# Fitting a minibinder to the helical face of TraD

An isoleucine partway along an arginine-rich helix marks the site on our target, the conjugal transfer protein TraD from Pseudomonadota. All structures and changes in binding described here come from computation, not experiment.

Target sequence: MRAWQVKRRERTRQLIELGGLVAKADLIELTGDDRAVILGLLVEAAAKLRGETREQQLLLWRRRGKRAFEDSPAPGSNGIFTSTV

Starting minibinder, 92 residues: SSYMDKFYAFVESLVADVVAAGGDTKKIRRIVEKYRDEFLELGGSEEEFEELLDALIDGVDDSRAEGFNARQYAAIIRIAAYAFLYDVLIDN

Backbone model:
């Protein structure tokens, strides 16, 4: 595999993983896939990280994210890709 | 432009078909093969077409590993397709 193909595949995987976080947070369903709303909540989060409480906010969000990862269903769980049948 | 219209139509059609395959990797490979000629006409290469398949399978594998439902799976496939195809066919 050529070096630029490796970099492209790694970038694509990074974007997939970031999109997966949005999906794992249930934001697609909760917002009805409203991209303006999703962008708005991210802009609001970024504003908090520019403020004086940045370090406390990162600590809080890291702990919440760790719990969300721990609560994920096992791979191959019932309902994946079959919820529409 | 006419090219951009063709690009968006190509991506949306491909995504819809891959999503409908429900994570069946063998079906996805057959579906993606149907898009080879149009991908090449849009300016992609044979090597890039094989990479497209890899990107879509990465999306399936990630969705399966995360335990995503059908809506979440569809979103991941759309991200994988647009991330790859925009880079290859538009930003190139």

Each variant is made from the best design so far and compared with it. Swaps always refer to the binder.

## The binder's third and fourth helices

The starting design has no reliable placement on TraD, so its contacts are unknown. The first swap, I76S, replaces a hydrophobic side chain in helix 4 with a small polar one. It is expected to hurt. The variant cannot be placed either, leaving the reason open.

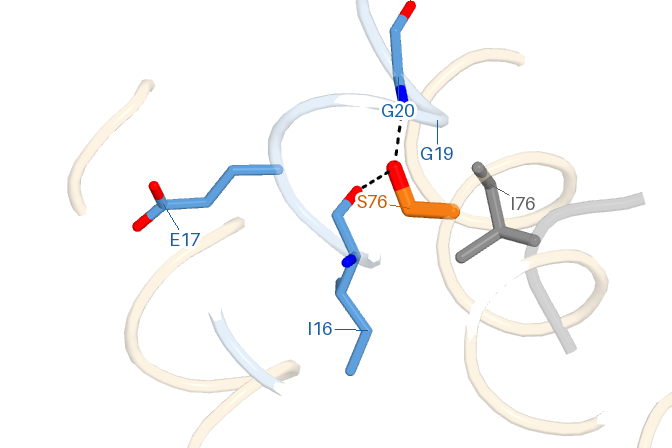
The I76S swap, with the old side chain gray, the new one orange, and target Ile16, Glu17, Gly19 and Gly20 blue. Only one of the repeated predictions is pictured each time, with dashes for its possible hydrogen bonds; the text goes by what most predictions agree on, which may be fewer bonds.

E66Q in helix 3, with A70L and R78L in helix 4, removes two charges and adds two leucines. The result is a predicted loss, with no dependable contacts to explain it.

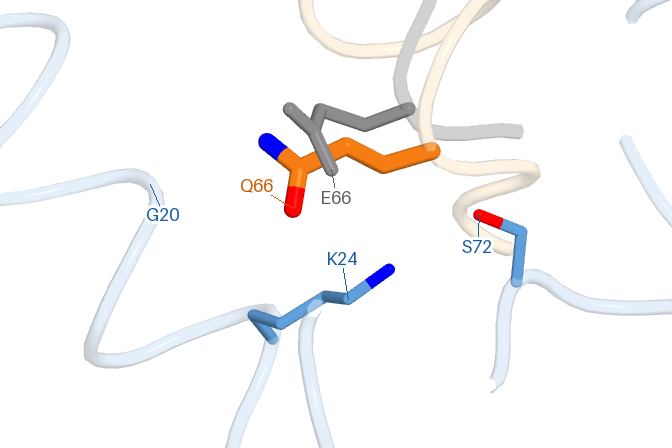
E66Q with target Gly20, Lys24 and Ser72.

R64D reverses a charge in helix 3, G67Y puts a ring in the following loop, and Q72K adds a positive charge to helix 4. Together they are predicted to be damaging, and the binder's position stays uncertain.

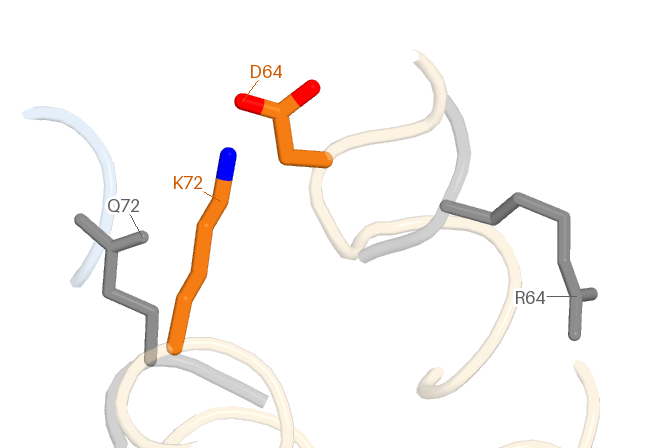
Q72K and R64D, with the old binder laid onto the new pose and no target residue near enough to draw.

E51Q and D87N turn two acids into amides, while F68Y adds a hydroxyl to a loop ring. This variant is expected to be a weaker binder. It too lacks a settled pose, so the starting design stays.

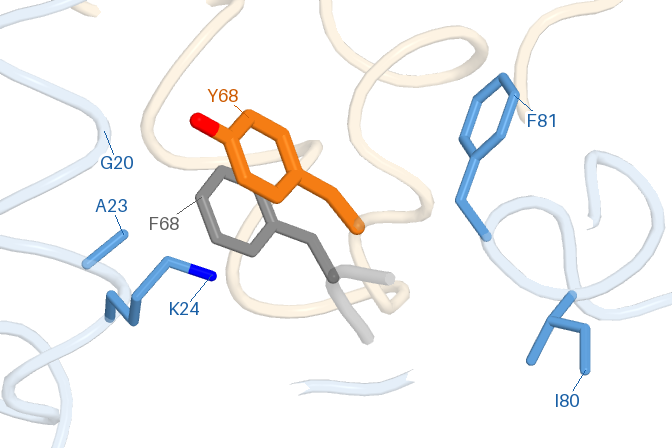
F68Y with target Gly20, Ala23, Lys24, Ile80 and Phe81.

I79V shortens a helix 4 side chain by one carbon. The swap is expected to help and is carried forward. A well-defined complex now appears, with binder Val79 against target Leu15 and Ile16. The smaller side chain may let the helices sit together more comfortably while keeping the contact hydrophobic.

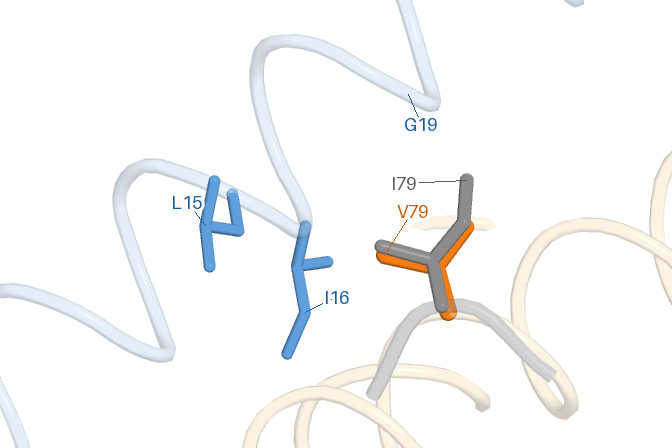
I79V with target Leu15, Ile16 and Gly19.

## The arginine-rich stretch of the target helix

E51R reverses the charge of binder Glu51, which hydrogen-bonds to target Gln5 and forms a salt bridge with target Arg8. The predicted loss is large. The complex is no longer well defined, plausibly because an attraction to Arg8 has become a repulsion.

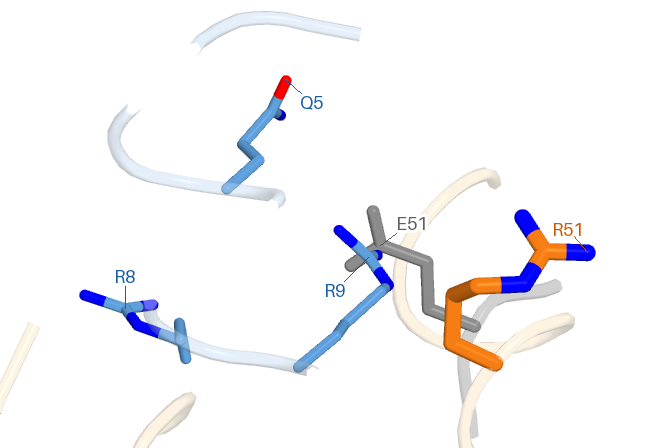
E51R with target Gln5, Arg8 and Arg9.

The next variant combines E47D, A70K and R78E. On the binder, Glu47 hydrogen-bonds to target Gln5, Ala70 has no lasting contact, and Arg78 lies near the like-charged target Arg35. The set is predicted to be very damaging, and the pose becomes unreliable. A shorter acid might miss Gln5, but no single swap can be blamed.

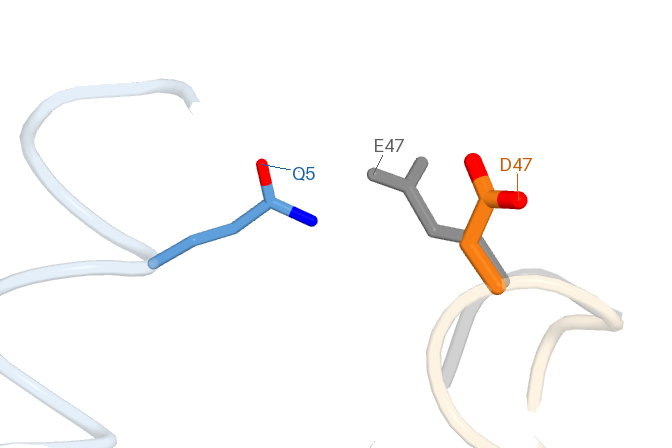
E47D with target Gln5, the variant laid onto the earlier design's pose.

D87Y replaces a helix 4 aspartate that forms salt bridges with target Arg8 and Arg11. It is expected to hurt. The variant has no clear placement, probably because neutral tyrosine cannot supply the charge that paired with both arginines.

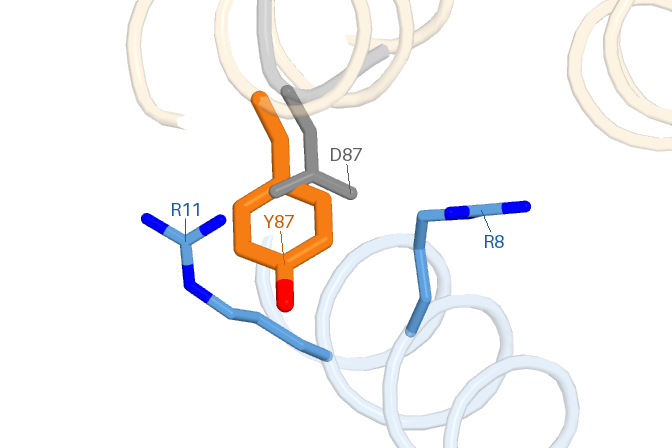
D87Y with target Arg8 and Arg11.

N69D, Q72I and D87E come together. Binder Asn69 grazes target Ile80, binder Gln72 rests on target Ala23 and hydrogen-bonds to its backbone, and binder Asp87 holds the two arginines. The outcome is a predicted loss, with the new contacts unresolved. Isoleucine cannot make glutamine's side-chain hydrogen bond, which is one possible cause.

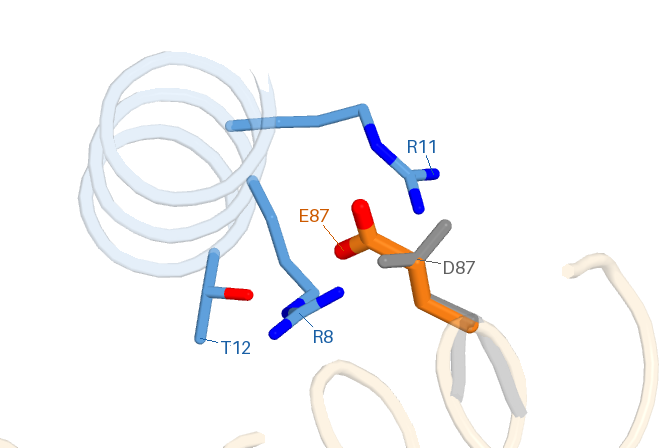
D87E with target Arg8, Arg11 and Thr12, the variant superposed on the earlier design's pose.

## Binder helix 3 and the middle of the site

D62Y puts an aromatic ring in place of an aspartate lying against target Ile16. This brings a large predicted gain and joins the best design so far. Binder Tyr62 covers target Ile16, Glu17 and Gly20, and binder Ala83 gains a backbone hydrogen bond to target Arg11. Glycine leaves room on a helix surface, which the ring likely fills while burying the isoleucine. Removing an acid near Glu17 may also contribute.

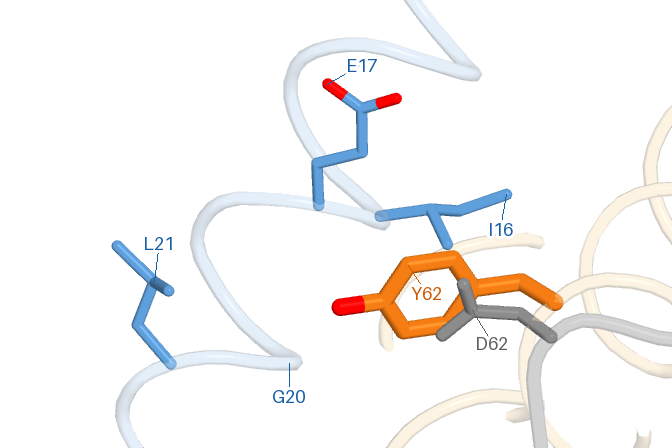
D62Y with target Ile16, Glu17, Gly20 and Leu21.

F49S removes the ring of binder Phe49, which makes no consistent contact with TraD. The swap is predicted to be tolerated, with no real change, and is not kept. Serine also stays clear of the target.

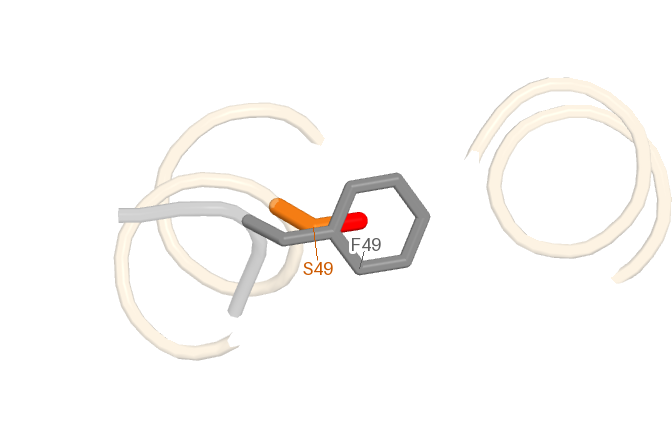
F49S, with no target residue close enough to draw.

F49L tries an aliphatic side chain at the same noncontacting position. Predicted binding is again about level, so Phe49 stays. Leucine finds no partner either, suggesting that this position matters little to the interface.

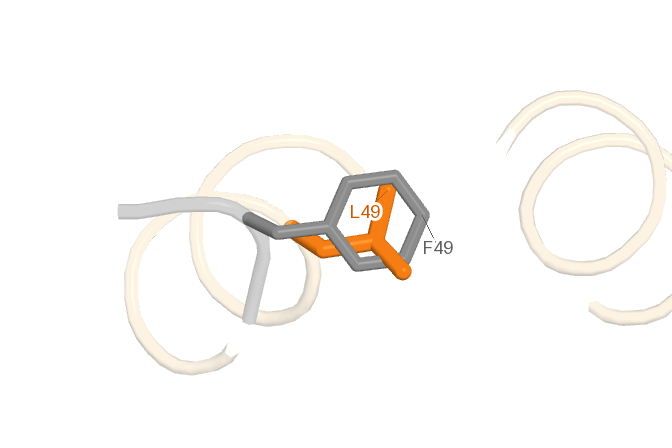
F49L, with no target residue within drawing range.

E66D shortens binder Glu66, the salt-bridge partner of target Lys24. This variant is expected to be a much weaker binder. Asp66 still touches the lysine but loses the salt bridge, and the backbone hydrogen bond between binder Arg64 and target Gly76 also disappears. Since the charge is unchanged, reach seems to be what matters.

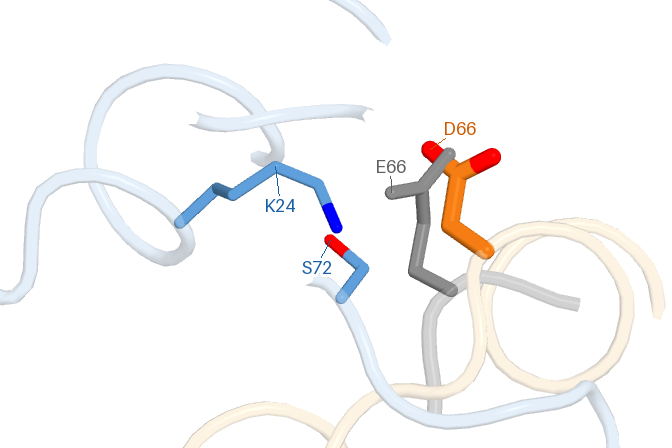
E66D with target Lys24 and Ser72.

## The target's C-terminal loop

S2N, R64K and R78Y alter three helices. Binder Ser2 has no regular target partner, Arg64 shares that backbone bond with target Gly76 and leans on target Phe81, and Arg78 sits near target Arg35. The combination is expected to hurt badly. No trustworthy pose remains, so contacts cannot show which swap is responsible.

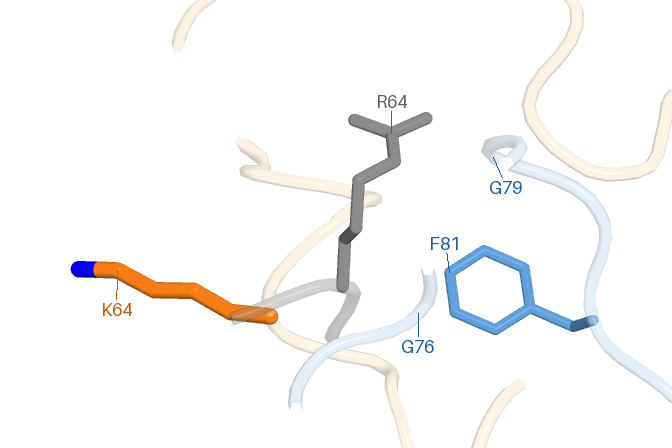
R64K with target Gly76, Gly79 and Phe81, the variant laid onto the earlier design's pose.

Next come G22D, G59A and V79N. Binder Gly22 brushes target Ile80 and Phe81, Gly59 just reaches target Ile16, and Val79 nestles against target Leu15 and Ile16. The trio is predicted to be damaging.

Binder Asp22 now contacts target Ile80, Phe81 and Thr82, hydrogen-bonding to the last two, while Ala59 still only skims target Ile16. Binder Asn79 hydrogen-bonds to the backbone of target Leu15, but valine's packing is gone, as is the bond from binder Ala83 to target Arg11. Placing a polar amide in a hydrophobic patch may cost more than the new bonds return, though the swaps are not tested separately.

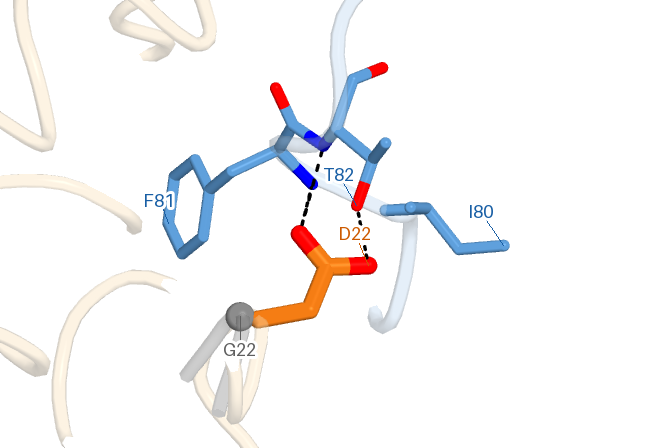
G22D with target Ile80, Phe81 and Thr82.

S63Y, Q72H and R78E change a serine touching target Phe81, the glutamine bonded to target Ala23, and the arginine near target Arg35. A large predicted loss follows, and the binder's placement becomes doubtful. Crowding by tyrosine or loss of the glutamine's bond could explain it. Any benefit from an acid near Arg35 is not enough to compensate.

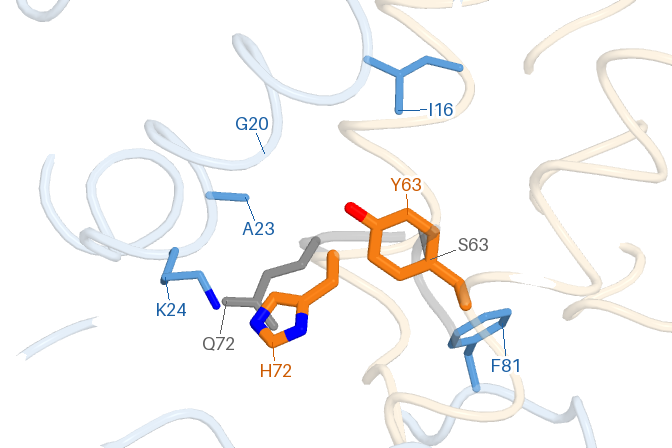
Q72H and S63Y with target Ile16, Gly20, Ala23, Lys24 and Phe81, the variant superposed on the earlier design's pose.

Another variant joins K26E, R64Y and D87E. Binder Lys26 has no persistent target contact, Arg64 meets target Gly76 and Phe81, and Asp87 at this stage pairs only with target Arg8. The set is predicted to be advantageous, and all three swaps are kept.

Binder Tyr64 retains the backbone bond and lies against target Pro75, Gly76 and Phe81. Binder Glu87 bridges both target Arg8 and Arg11, while Glu26 remains without a partner. Binder Gly67 gains a backbone hydrogen bond to target Asn78, although Ala83 loses its bond to target Arg11. Broader loop packing and a longer acid are both plausible contributors, but neither is isolated. D87E also appeared in an earlier predicted loss, a reminder that a combined result says little about one swap.

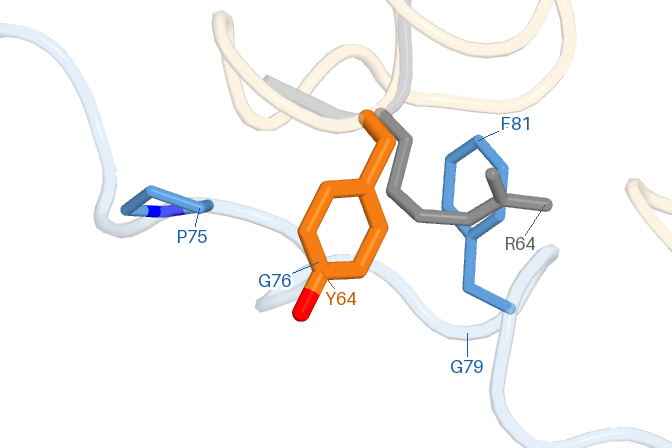
R64Y with target Pro75, Gly76, Gly79 and Phe81.

## The whole interface

The best design overall carries K26E, D62Y, R64Y, I79V and D87E, and is expected to be a much stronger binder than the start.

Final sequence: SSYMDKFYAFVESLVADVVAAGGDTEKIRRIVEKYRDEFLELGGSEEEFEELLDALIDGVDYSYAEGFNARQYAAIIRVAAYAFLYEVLIDN

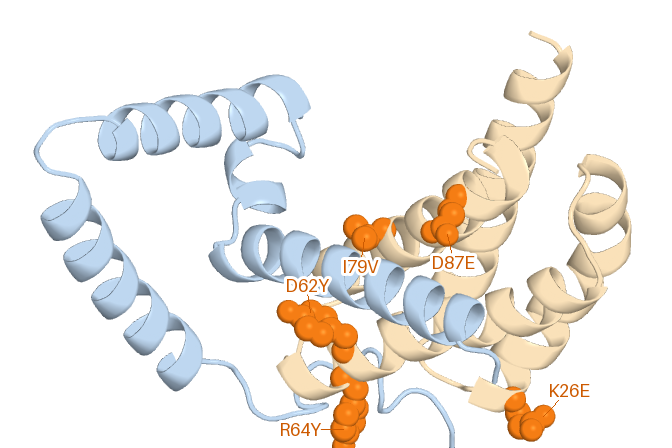
The final complex, with the target pale blue, the binder pale orange, and side chains that differ from the start as orange spheres.

The predictions favor a snug hydrophobic center around target Leu15, Ile16 and Gly20. Single swaps support a compact valine at binder position 79 and a tyrosine at 62. Nearby in the final model, binder Phe68 covers target Gly20, Ala23 and Lys24, and binder Gln72 bonds to the Ala23 backbone.

Around that center, they favor acids facing the target's positive charges: binder Glu51 for target Arg8, an acid at 87 for Arg8 and Arg11, and the full length of Glu66 for Lys24. Binder Glu47, Asp54 and Asp58 add modelled salt bridges to other arginines. Binder Tyr64 and Tyr73 lay rings against the target's C-terminal loop, though their individual value is untested.

The predictions argue against a positive charge at binder position 51, a shorter acid at 66 and a neutral ring at 87. With less certainty, because those swaps came in groups, they also discourage a polar side chain at 79 or replacing the glutamine at 72.